Mutating a nanobody against ribosomal protein L7Ae

The target was ribosomal protein L7Ae from Lutispora thermophila: MLGMAYKAGQVVTGEDTTRNAIRKNRVKLLIIAEDASDNTKKRFINSSVYYNVPYVICLTKIEMSRSLGQKIRSVAGIIDEGIAKYLMNLVENCV

The starting nanobody, numbered sequentially rather than by an antibody scheme, was: EVQLVESGGGLVQPGGSLRLSCAASGRPVSTLLVGWFRQAPGQEREFVALIWSTDGSTDYSDSAKGRFTISRDNAKNTVYLQMNSLKPEDTGVYFCAAWDERSLLKRYWGQGTQVTVSS

Predicted complex (target, then binder):
């Protein structure tokens, strides 16, 4: 699901890119890796709260990179509202 | 289940001070992210201050920095917002919210307390 959404341009990754997308109200769900540094978690949680974007802490960096077919990433921003809602209902794996 | 009850709002002159309280029940506030938000008439609710569950560190909006202080009393299961040097722009309904650090998908909200800054 996540990898196909990325190829369709419905997911952004990378700290700078994702932060900019959050500021522009493009991100509908923010995923923060479970093993991201405390500094990264605090930074993105603050942005999430500041810009009123829902977030979940879910997936390791390795799991995220496999899902996206990309380099190791600490965060992913879901752009598409439909995909974001679907993922929010599925976050039972991230409990 | 978490329940939050705000108190301490009121009418105050510019330059004055108020202390808001957010009394929590259901879970210890030390296990939650707790924040204060405010809403002026006709505006969206905006972030004011946040206290972190793990280390008790704090973060503030640009408008709150240097004037407001968020703090936590674990024994009373209560979070406070000390507001100093109040300005008319600070007028609004102040809400506390609490959520598990792992997800912002479910936030618990209080009912809000009115703060009015006017001469």
């Amino acid at each position: 699901m996540l990898g196909m959404a990325y190829k369709a341009g419905q997911v952004v990754t990378g700290e700078d890119t994702t932060r900019n997308a959050i500021r522009k109200n493009r991100v509908k769900l923010l995923i923060i890796a479970e093993d991201a540094s405390d500094n990264t978690k605090k930074r993105f949680i603050n942005s999430s709260v500041y810009y009123n974007v829902p977030y979940v802490i879910c997936l390791t960096k390795i799991e995220m990179s496999r899902s996206l077919g990309q380099k190791i990433r600490s965060v992913a921003g879901i752009i598409d509202e439909g995909i974001a809602k679907y993922l929010m209902n599925l976050v039972e794996n991230c409990v | 289940e978490v329940q939050l009850v705000e108190s301490g709002g009121g009418l105050v002159q510019p330059g004055g001070s108020l202390r808001l309280s957010c009394a929590a029940s259901g879970r210890p506030v030390s296990t939650l992210l707790v924040g204060w938000f405010r809403q002026a008439p006709g505006q969206e609710r905006e972030f004011v201050a946040l206290i972190w569950s793990t280390d008790g560190s704090t973060d503030y909006s640009d408008s709150a920095k240097g004037r407001f202080t968020i703090s936590r009393d674990n024994a009373k299961n209560t979070v406070y917002l000390q507001m100093n040097s109040l300005k008319p722009e600070d007028t609004g309904v102040y809400f506390c919210a609490a959520w598990d650090e792992r997800s912002l998908l479910k936030r618990y909200w209080g009912q809000g307390t009115q703060v009015t800054v006017s001469s």

However plausible they look, the structures and binding effects described here were computed, not measured.

The first step combined L33A in the nanobody's CDR1 with E101G in CDR3. L33 had only grazed target I45 and Y55, while E101 had hydrogen-bonded to Y55 through its backbone. Against the starting design, the pair likely lost heavily on binding and was dropped. No reliable bound structure emerged. Shrinking the leucine may have removed support for the loops, and glycine may have loosened CDR3, but the two effects could not be separated.

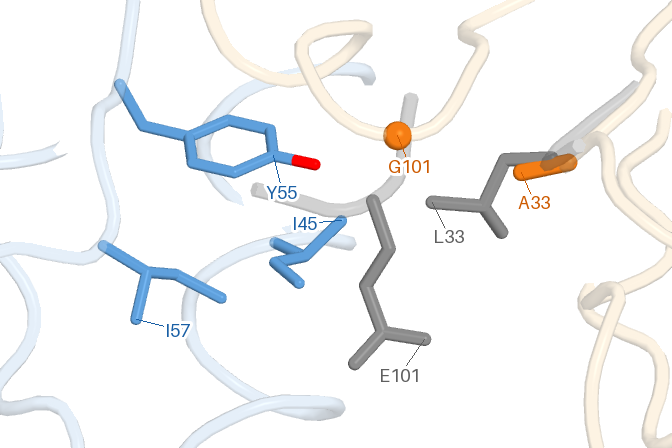
E101G and L33A, overlaid on the earlier design's pose near target I45, Y55 and I57, with old side chains gray, new ones orange and target residues blue. Dashes in these pictures mark polar contacts in a single prediction; the text follows the consensus of the predictions, so the two can differ.

Next came K106H, at a CDR3 position with no consistent target contact. In predicted binding, this variant was much the same as the current lead, still the starting design, and it was not kept. The histidine just brushed target E92, apparently too lightly to matter.

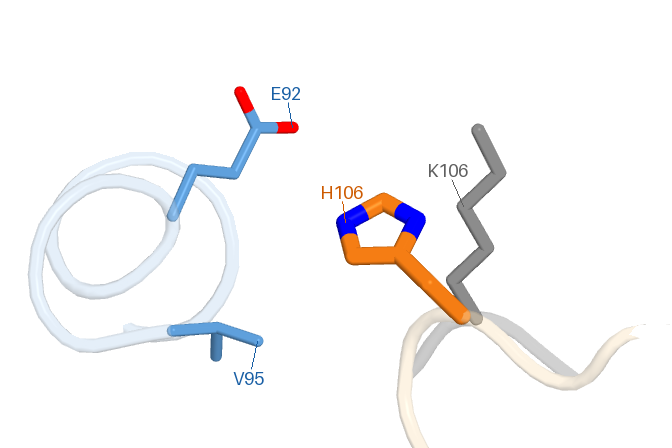
K106H with target E92 and V95.

L33D then put an acid in place of the CDR1 leucine at the edge of target I45 and Y55. The computed outcome was strongly negative for binding relative to the current lead. The model could not settle on a complex. Burying a charge among hydrophobic groups is costly, and both substitutions tried here fit the idea that the leucine's greasy bulk mattered more than its faint contacts suggested.

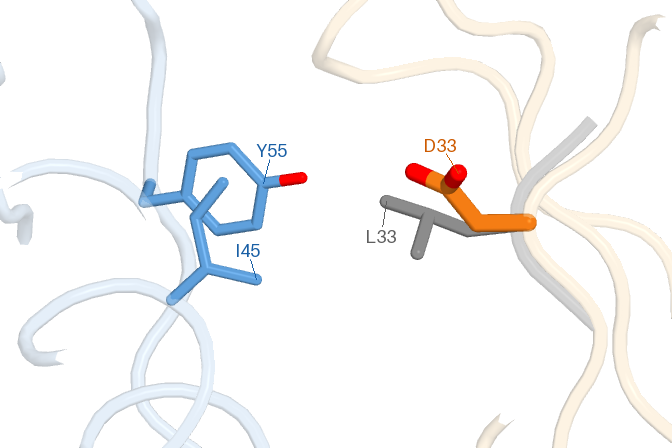
L33D, overlaid on the earlier design's pose beside target I45 and Y55.

The following step paired W52F in CDR2 with D100H in CDR3. W52 had rested on K42 and I45 of a target helix, and D100 had lightly touched target Y55. In terms of predicted binding, the pair was an improvement and became the current lead. F52 kept the tryptophan's contacts, H100 still only skimmed Y55, and nanobody L33 now packed against I45. A smaller ring may have let the helix sit closer, or removing a charge near Y55 may have helped; neither mutation was tested alone.

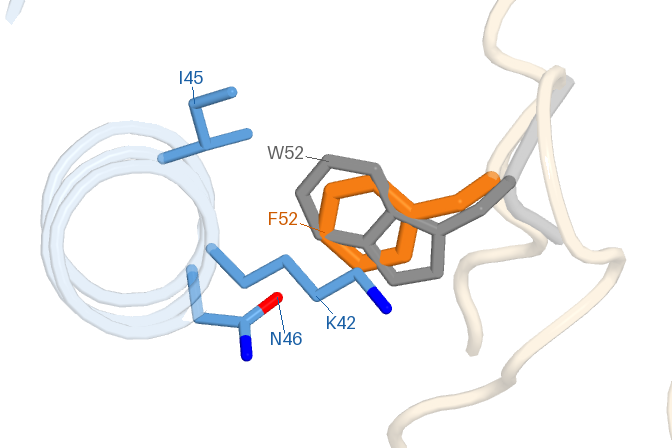
W52F with target K42, I45 and N46.

D55S and L105G were tried together. D55 in CDR2 had formed a salt bridge with target K42, and L105 in CDR3 had lain against target V56, M88 and E92. Against the current lead, the combination likely lost by a wide margin, and no trustworthy binding mode was found. Serine cannot supply the negative charge and glycine has no side chain to bury, so either mutation could have been responsible.

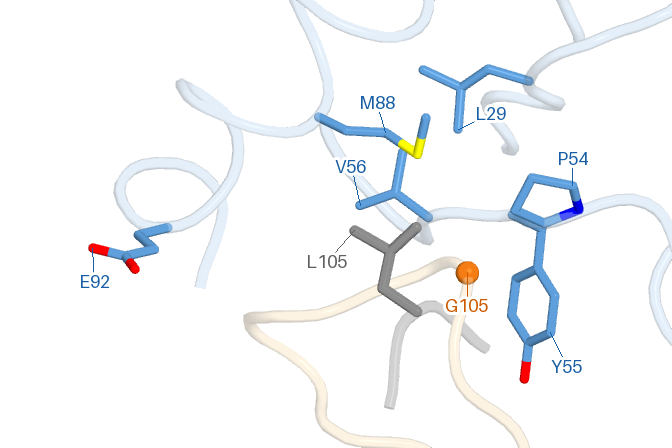
L105G with target L29, P54, Y55, V56, M88 and E92.

R102I changed a CDR3 arginine that had made a salt bridge with target E34. It had also paired backbone to backbone with I57 on a target strand and made a further hydrogen bond to that residue's backbone. The variant was predicted to be a weaker binder than the current lead. I102 kept only the backbone pairing, although nanobody S103 gained a hydrogen bond to the Y55 backbone and packing against V56. These additions apparently did not repay the loss of the arginine's polar contacts.

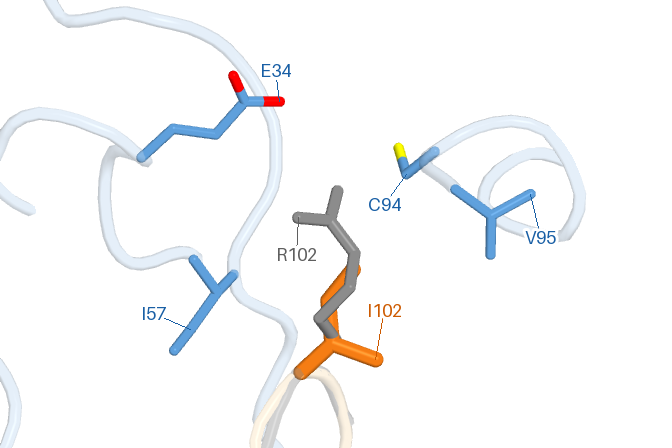
R102I with target E34, I57, C94 and V95.

R102L offered a differently branched side chain in place of the same arginine, the partner of target E34 and I57. Here the computed effect on binding was sharply negative, with no dependable structure for the complex. Leucine cannot form the salt bridge either, but the contacts did not explain why it fared so much worse than isoleucine.

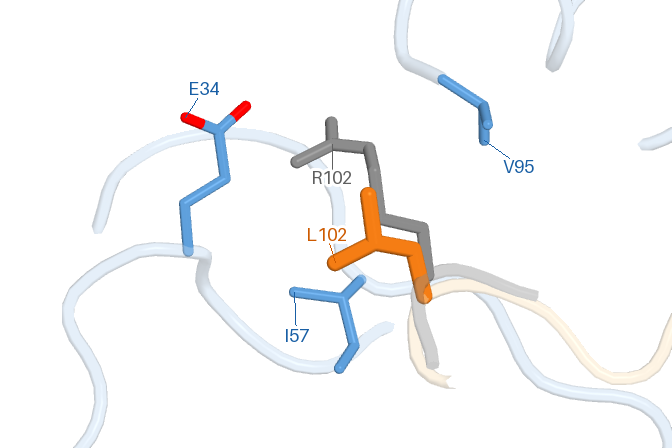
R102L with target E34, I57 and V95.

S57R replaced a CDR2 serine that had hydrogen-bonded to target K42. For predicted binding, this was a large step backward from the current lead. The nanobody could no longer be placed with confidence. A likely reason is repulsion, since the arginine brought a positive charge toward target K42 and neighboring R43.

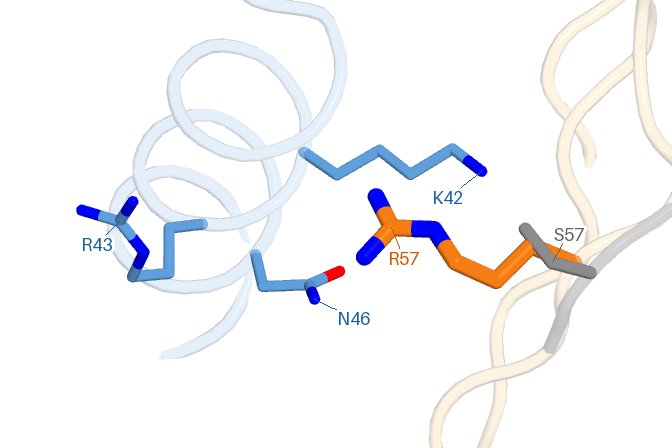
S57R, overlaid on the earlier design's pose near target K42, R43 and N46.

The next mutation was L104M in CDR3. The leucine had packed against target P54 and Y55 and paired its backbone with that of Y55. Against the current lead, L104M likely won on binding, and it was carried forward with W52F and D100H. The methionine preserved those contacts and also reached V49 on the target helix. Its longer, unbranched side chain probably let it span the hydrophobic surface between helix and strand.

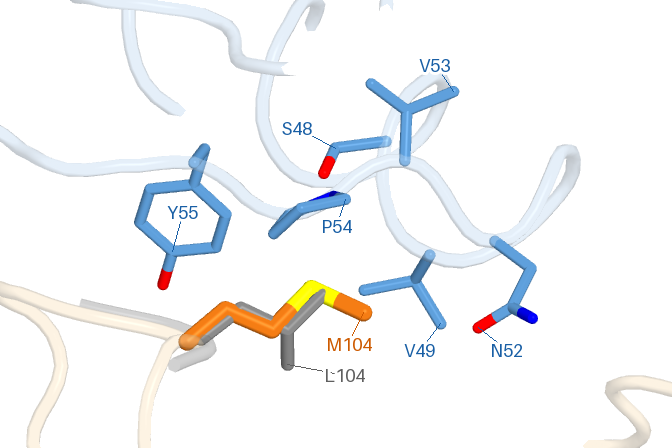
L104M with target S48, V49, N52, V53, P54 and Y55.

S57W and R102N came as a pair. S57 had hydrogen-bonded to target K42, while R102 in this lead had held the E34 salt bridge, the I57 backbone pairing and a hydrogen bond to the backbone of target C94. The variant was expected to bind more weakly than the current lead. W57 leaned on K42 without the hydrogen bond, and N102 retained only the backbone pairing. Both sites gave up polar contacts, so the blame could not be assigned. The tryptophan did fit into a modelled complex, however, suggesting that bulk alone had not been the trouble with S57R.

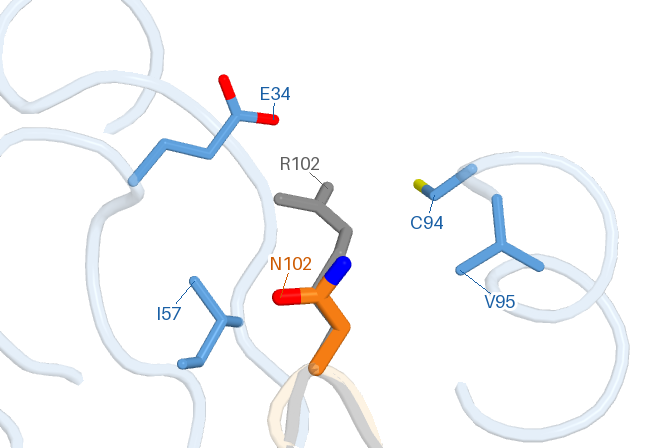
R102N with target E34, I57, C94 and V95.

G56D added a side chain at a CDR2 glycine that had made no lasting contact with the target. The computed outcome was essentially flat for binding, and the current lead stayed. The aspartate found no steady partner either. Being close in sequence to residues that bound K42 was evidently not enough to make its charge useful.

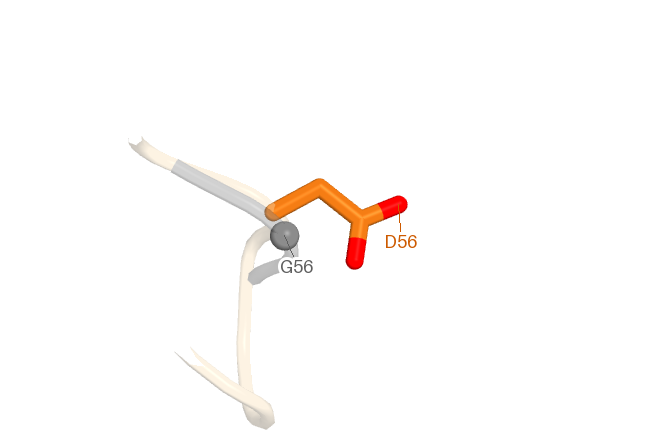
G56D, with no target residue near enough to be drawn.

R102I was then tried on the lead carrying M104, again replacing the arginine that engaged target E34, I57 and C94. In terms of modelled binding, it fell behind the current lead. The isoleucine kept the I57 backbone pairing and packed against target V95, while nanobody M104 picked up target S48. As before, extra packing seemed a poor trade for the salt bridge and side-chain hydrogen bond.

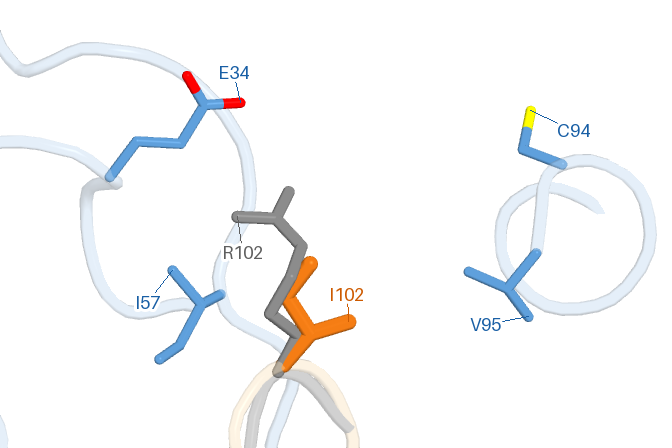
R102I with target E34, I57, C94 and V95.

M104V shortened the residue that had covered target V49, P54 and Y55 while pairing with the Y55 backbone. Against the current lead, it likely lost on binding. The valine kept P54, Y55 and the backbone bond but no longer reached V49. Elsewhere, nanobody E101 and S103 gained packing against I57 and V56 respectively, and F52 lost its contact with N46. Of the three residues seen at position 104, only methionine reached V49, which suggests that length was what counted.

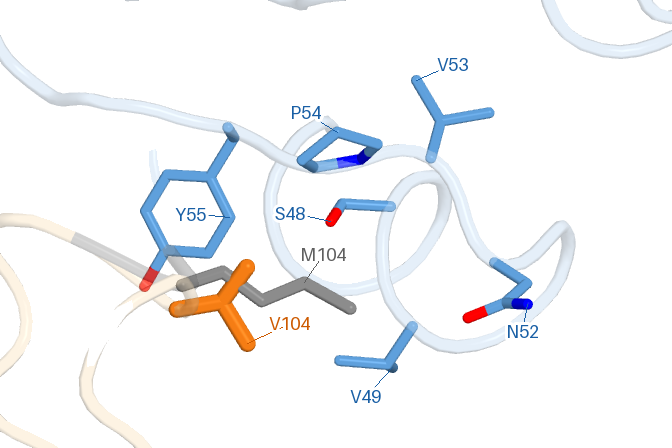
M104V with target S48, V49, N52, V53, P54 and Y55.

Another step combined L50R in CDR2 with E101L in CDR3. L50 had sat in loose contact with target I45, N46 and V49, and E101 had made its backbone hydrogen bond to Y55. This variant was predicted to be a far weaker binder than the current lead, and it yielded no convincing complex. Arginine's broad tip may have been hard to accommodate against the helix, or the glutamate may have helped shape CDR3. With both changed at once, the cause stayed open.

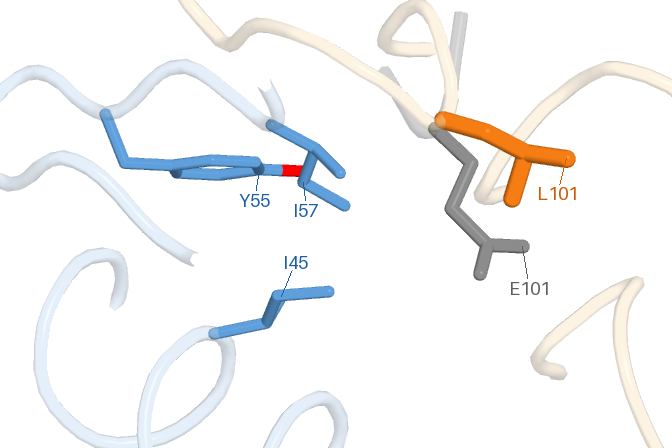
E101L with target I45, Y55 and I57.

R102Y put an aromatic ring where the arginine had bonded to target E34 and the backbones of I57 and C94. Compared with the current lead, the computed result was negative for binding. The tyrosine kept the backbone pairing and packed against I57, but made no bond to E34 or C94. Every replacement tried here lacked a positive charge, and that shared loss probably explains why none matched arginine.

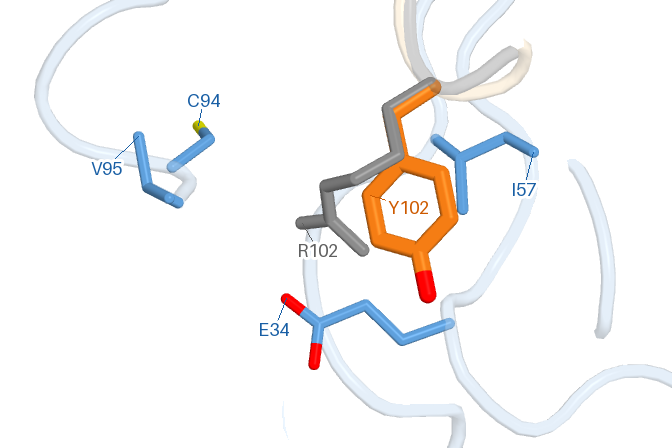
R102Y with target E34, I57, C94 and V95.

F52Y in CDR2 was then paired with S103K in CDR3. F52 had packed against target K42, I45 and N46, whereas S103 had only skirted Y55, V56 and V95. In predicted binding, the pair was a setback relative to the current lead. Y52 added a hydrogen bond to the K42 backbone and kept K42 and I45 but not N46, and K103 lay against V56 and V95. Nanobody M104 shifted, gaining S48 and losing P54, and R102 lost its bond to C94. The new contacts may have come at the expense of CDR3's fit, though neither mutation could be singled out.

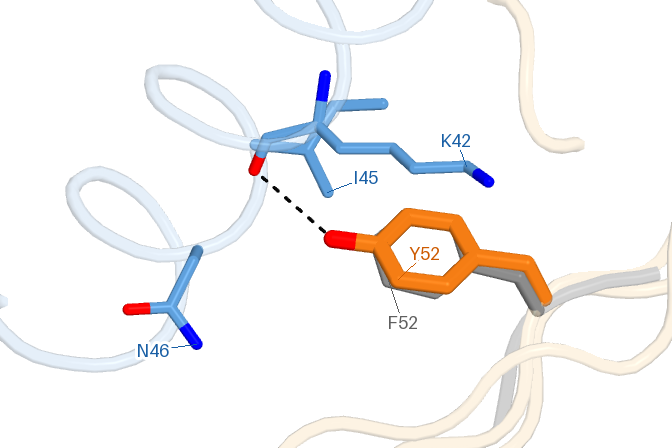
F52Y with target K42, I45 and N46.

L50K placed a lysine at the CDR2 position where leucine had only just touched target I45, N46 and V49. Against the current lead, it likely won on binding, and it was kept. K50 hydrogen-bonded to N46 and packed against N46 and V49. Nanobody R102 also gained packing against I57, while F52 lost N46 and M104 lost P54. Lysine probably suited this mixed surface because its slim carbon chain could lie along the valine while its amine met the asparagine. The earlier result with L50R and E101L had therefore been no verdict on positive charge here.

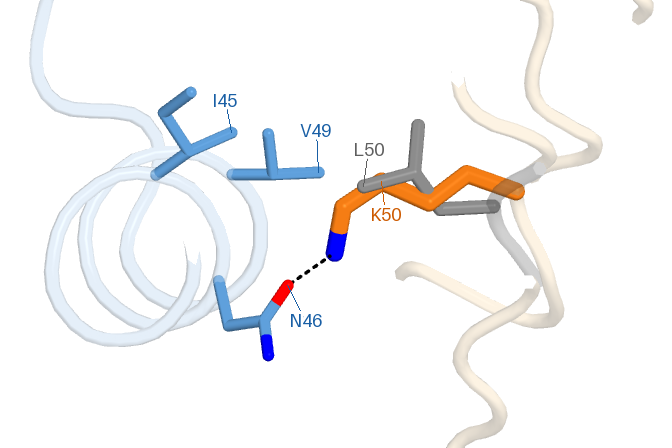
L50K with target I45, N46 and V49.

D59V replaced a CDR2 aspartate that had packed against target N46. The variant was modelled as a much weaker binder than the current lead, with no credible bound arrangement. That one contact did not account for so large an effect. The aspartate may have suited the polar surroundings of N46 or balanced the charge of nanobody K50, which valine could not do.

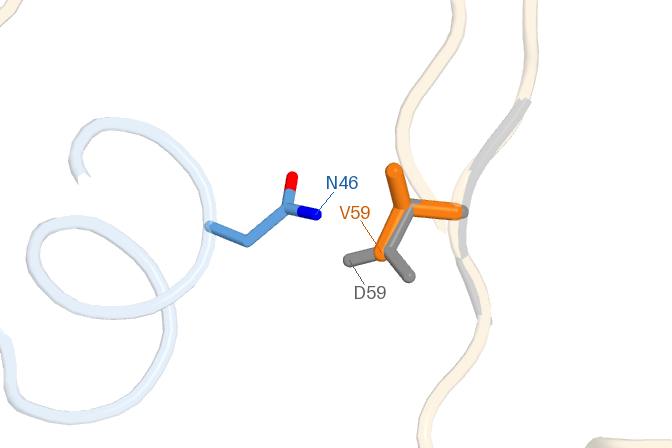
D59V, overlaid on the earlier design's pose beside target N46.

The best design overall carried L50K, W52F, D100H and L104M. It was predicted to bind far better than the starting nanobody, through a confidently modelled interface. Its sequence was: EVQLVESGGGLVQPGGSLRLSCAASGRPVSTLLVGWFRQAPGQEREFVAKIFSTDGSTDYSDSAKGRFTISRDNAKNTVYLQMNSLKPEDTGVYFCAAWHERSMLKRYWGQGTQVTVSS

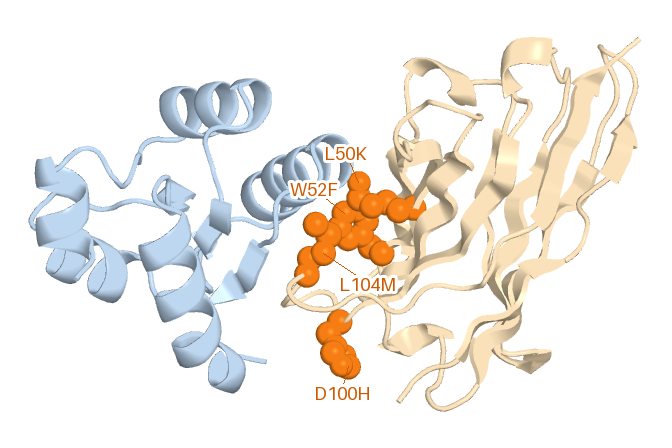
The final complex, with the target pale blue, the nanobody pale orange and side chains that differ from the start shown as orange spheres.

Along the target helix from K42 to Y50, the predictions favored a mix of hydrophobic cover and well-placed polar groups. Nanobody F37, F47, W99 and M104 surrounded V49, with F47 also against Y50, and position 104 did best with a long, flexible hydrophobic side chain. Target K42 was met by phenylalanine at 52, an acid at 55 and a small hydrogen-bonding residue at 57. Target N46 was best served by lysine at 50 and aspartate at 59.

Along the target strand from Y55 to I57, the predictions favored backbone hydrogen bonds from nanobody positions 101, 102 and 104, with arginine at 102 to reach target E34. L105 covered V56 and M88, W99 and R107 hydrogen-bonded to Y55 and N52 respectively, and H100 rested against V95.

The predictions argued against an acid at nanobody position 33, a positive charge at 57, valine at 59 or 104, and any trade of R102's salt bridge for packing. Mutations at 55, 101 and 105 appeared only in badly performing pairs, so those residues look safest left alone, while the mutations at 56 and 106, which had little or no contact with the target, made no clear difference.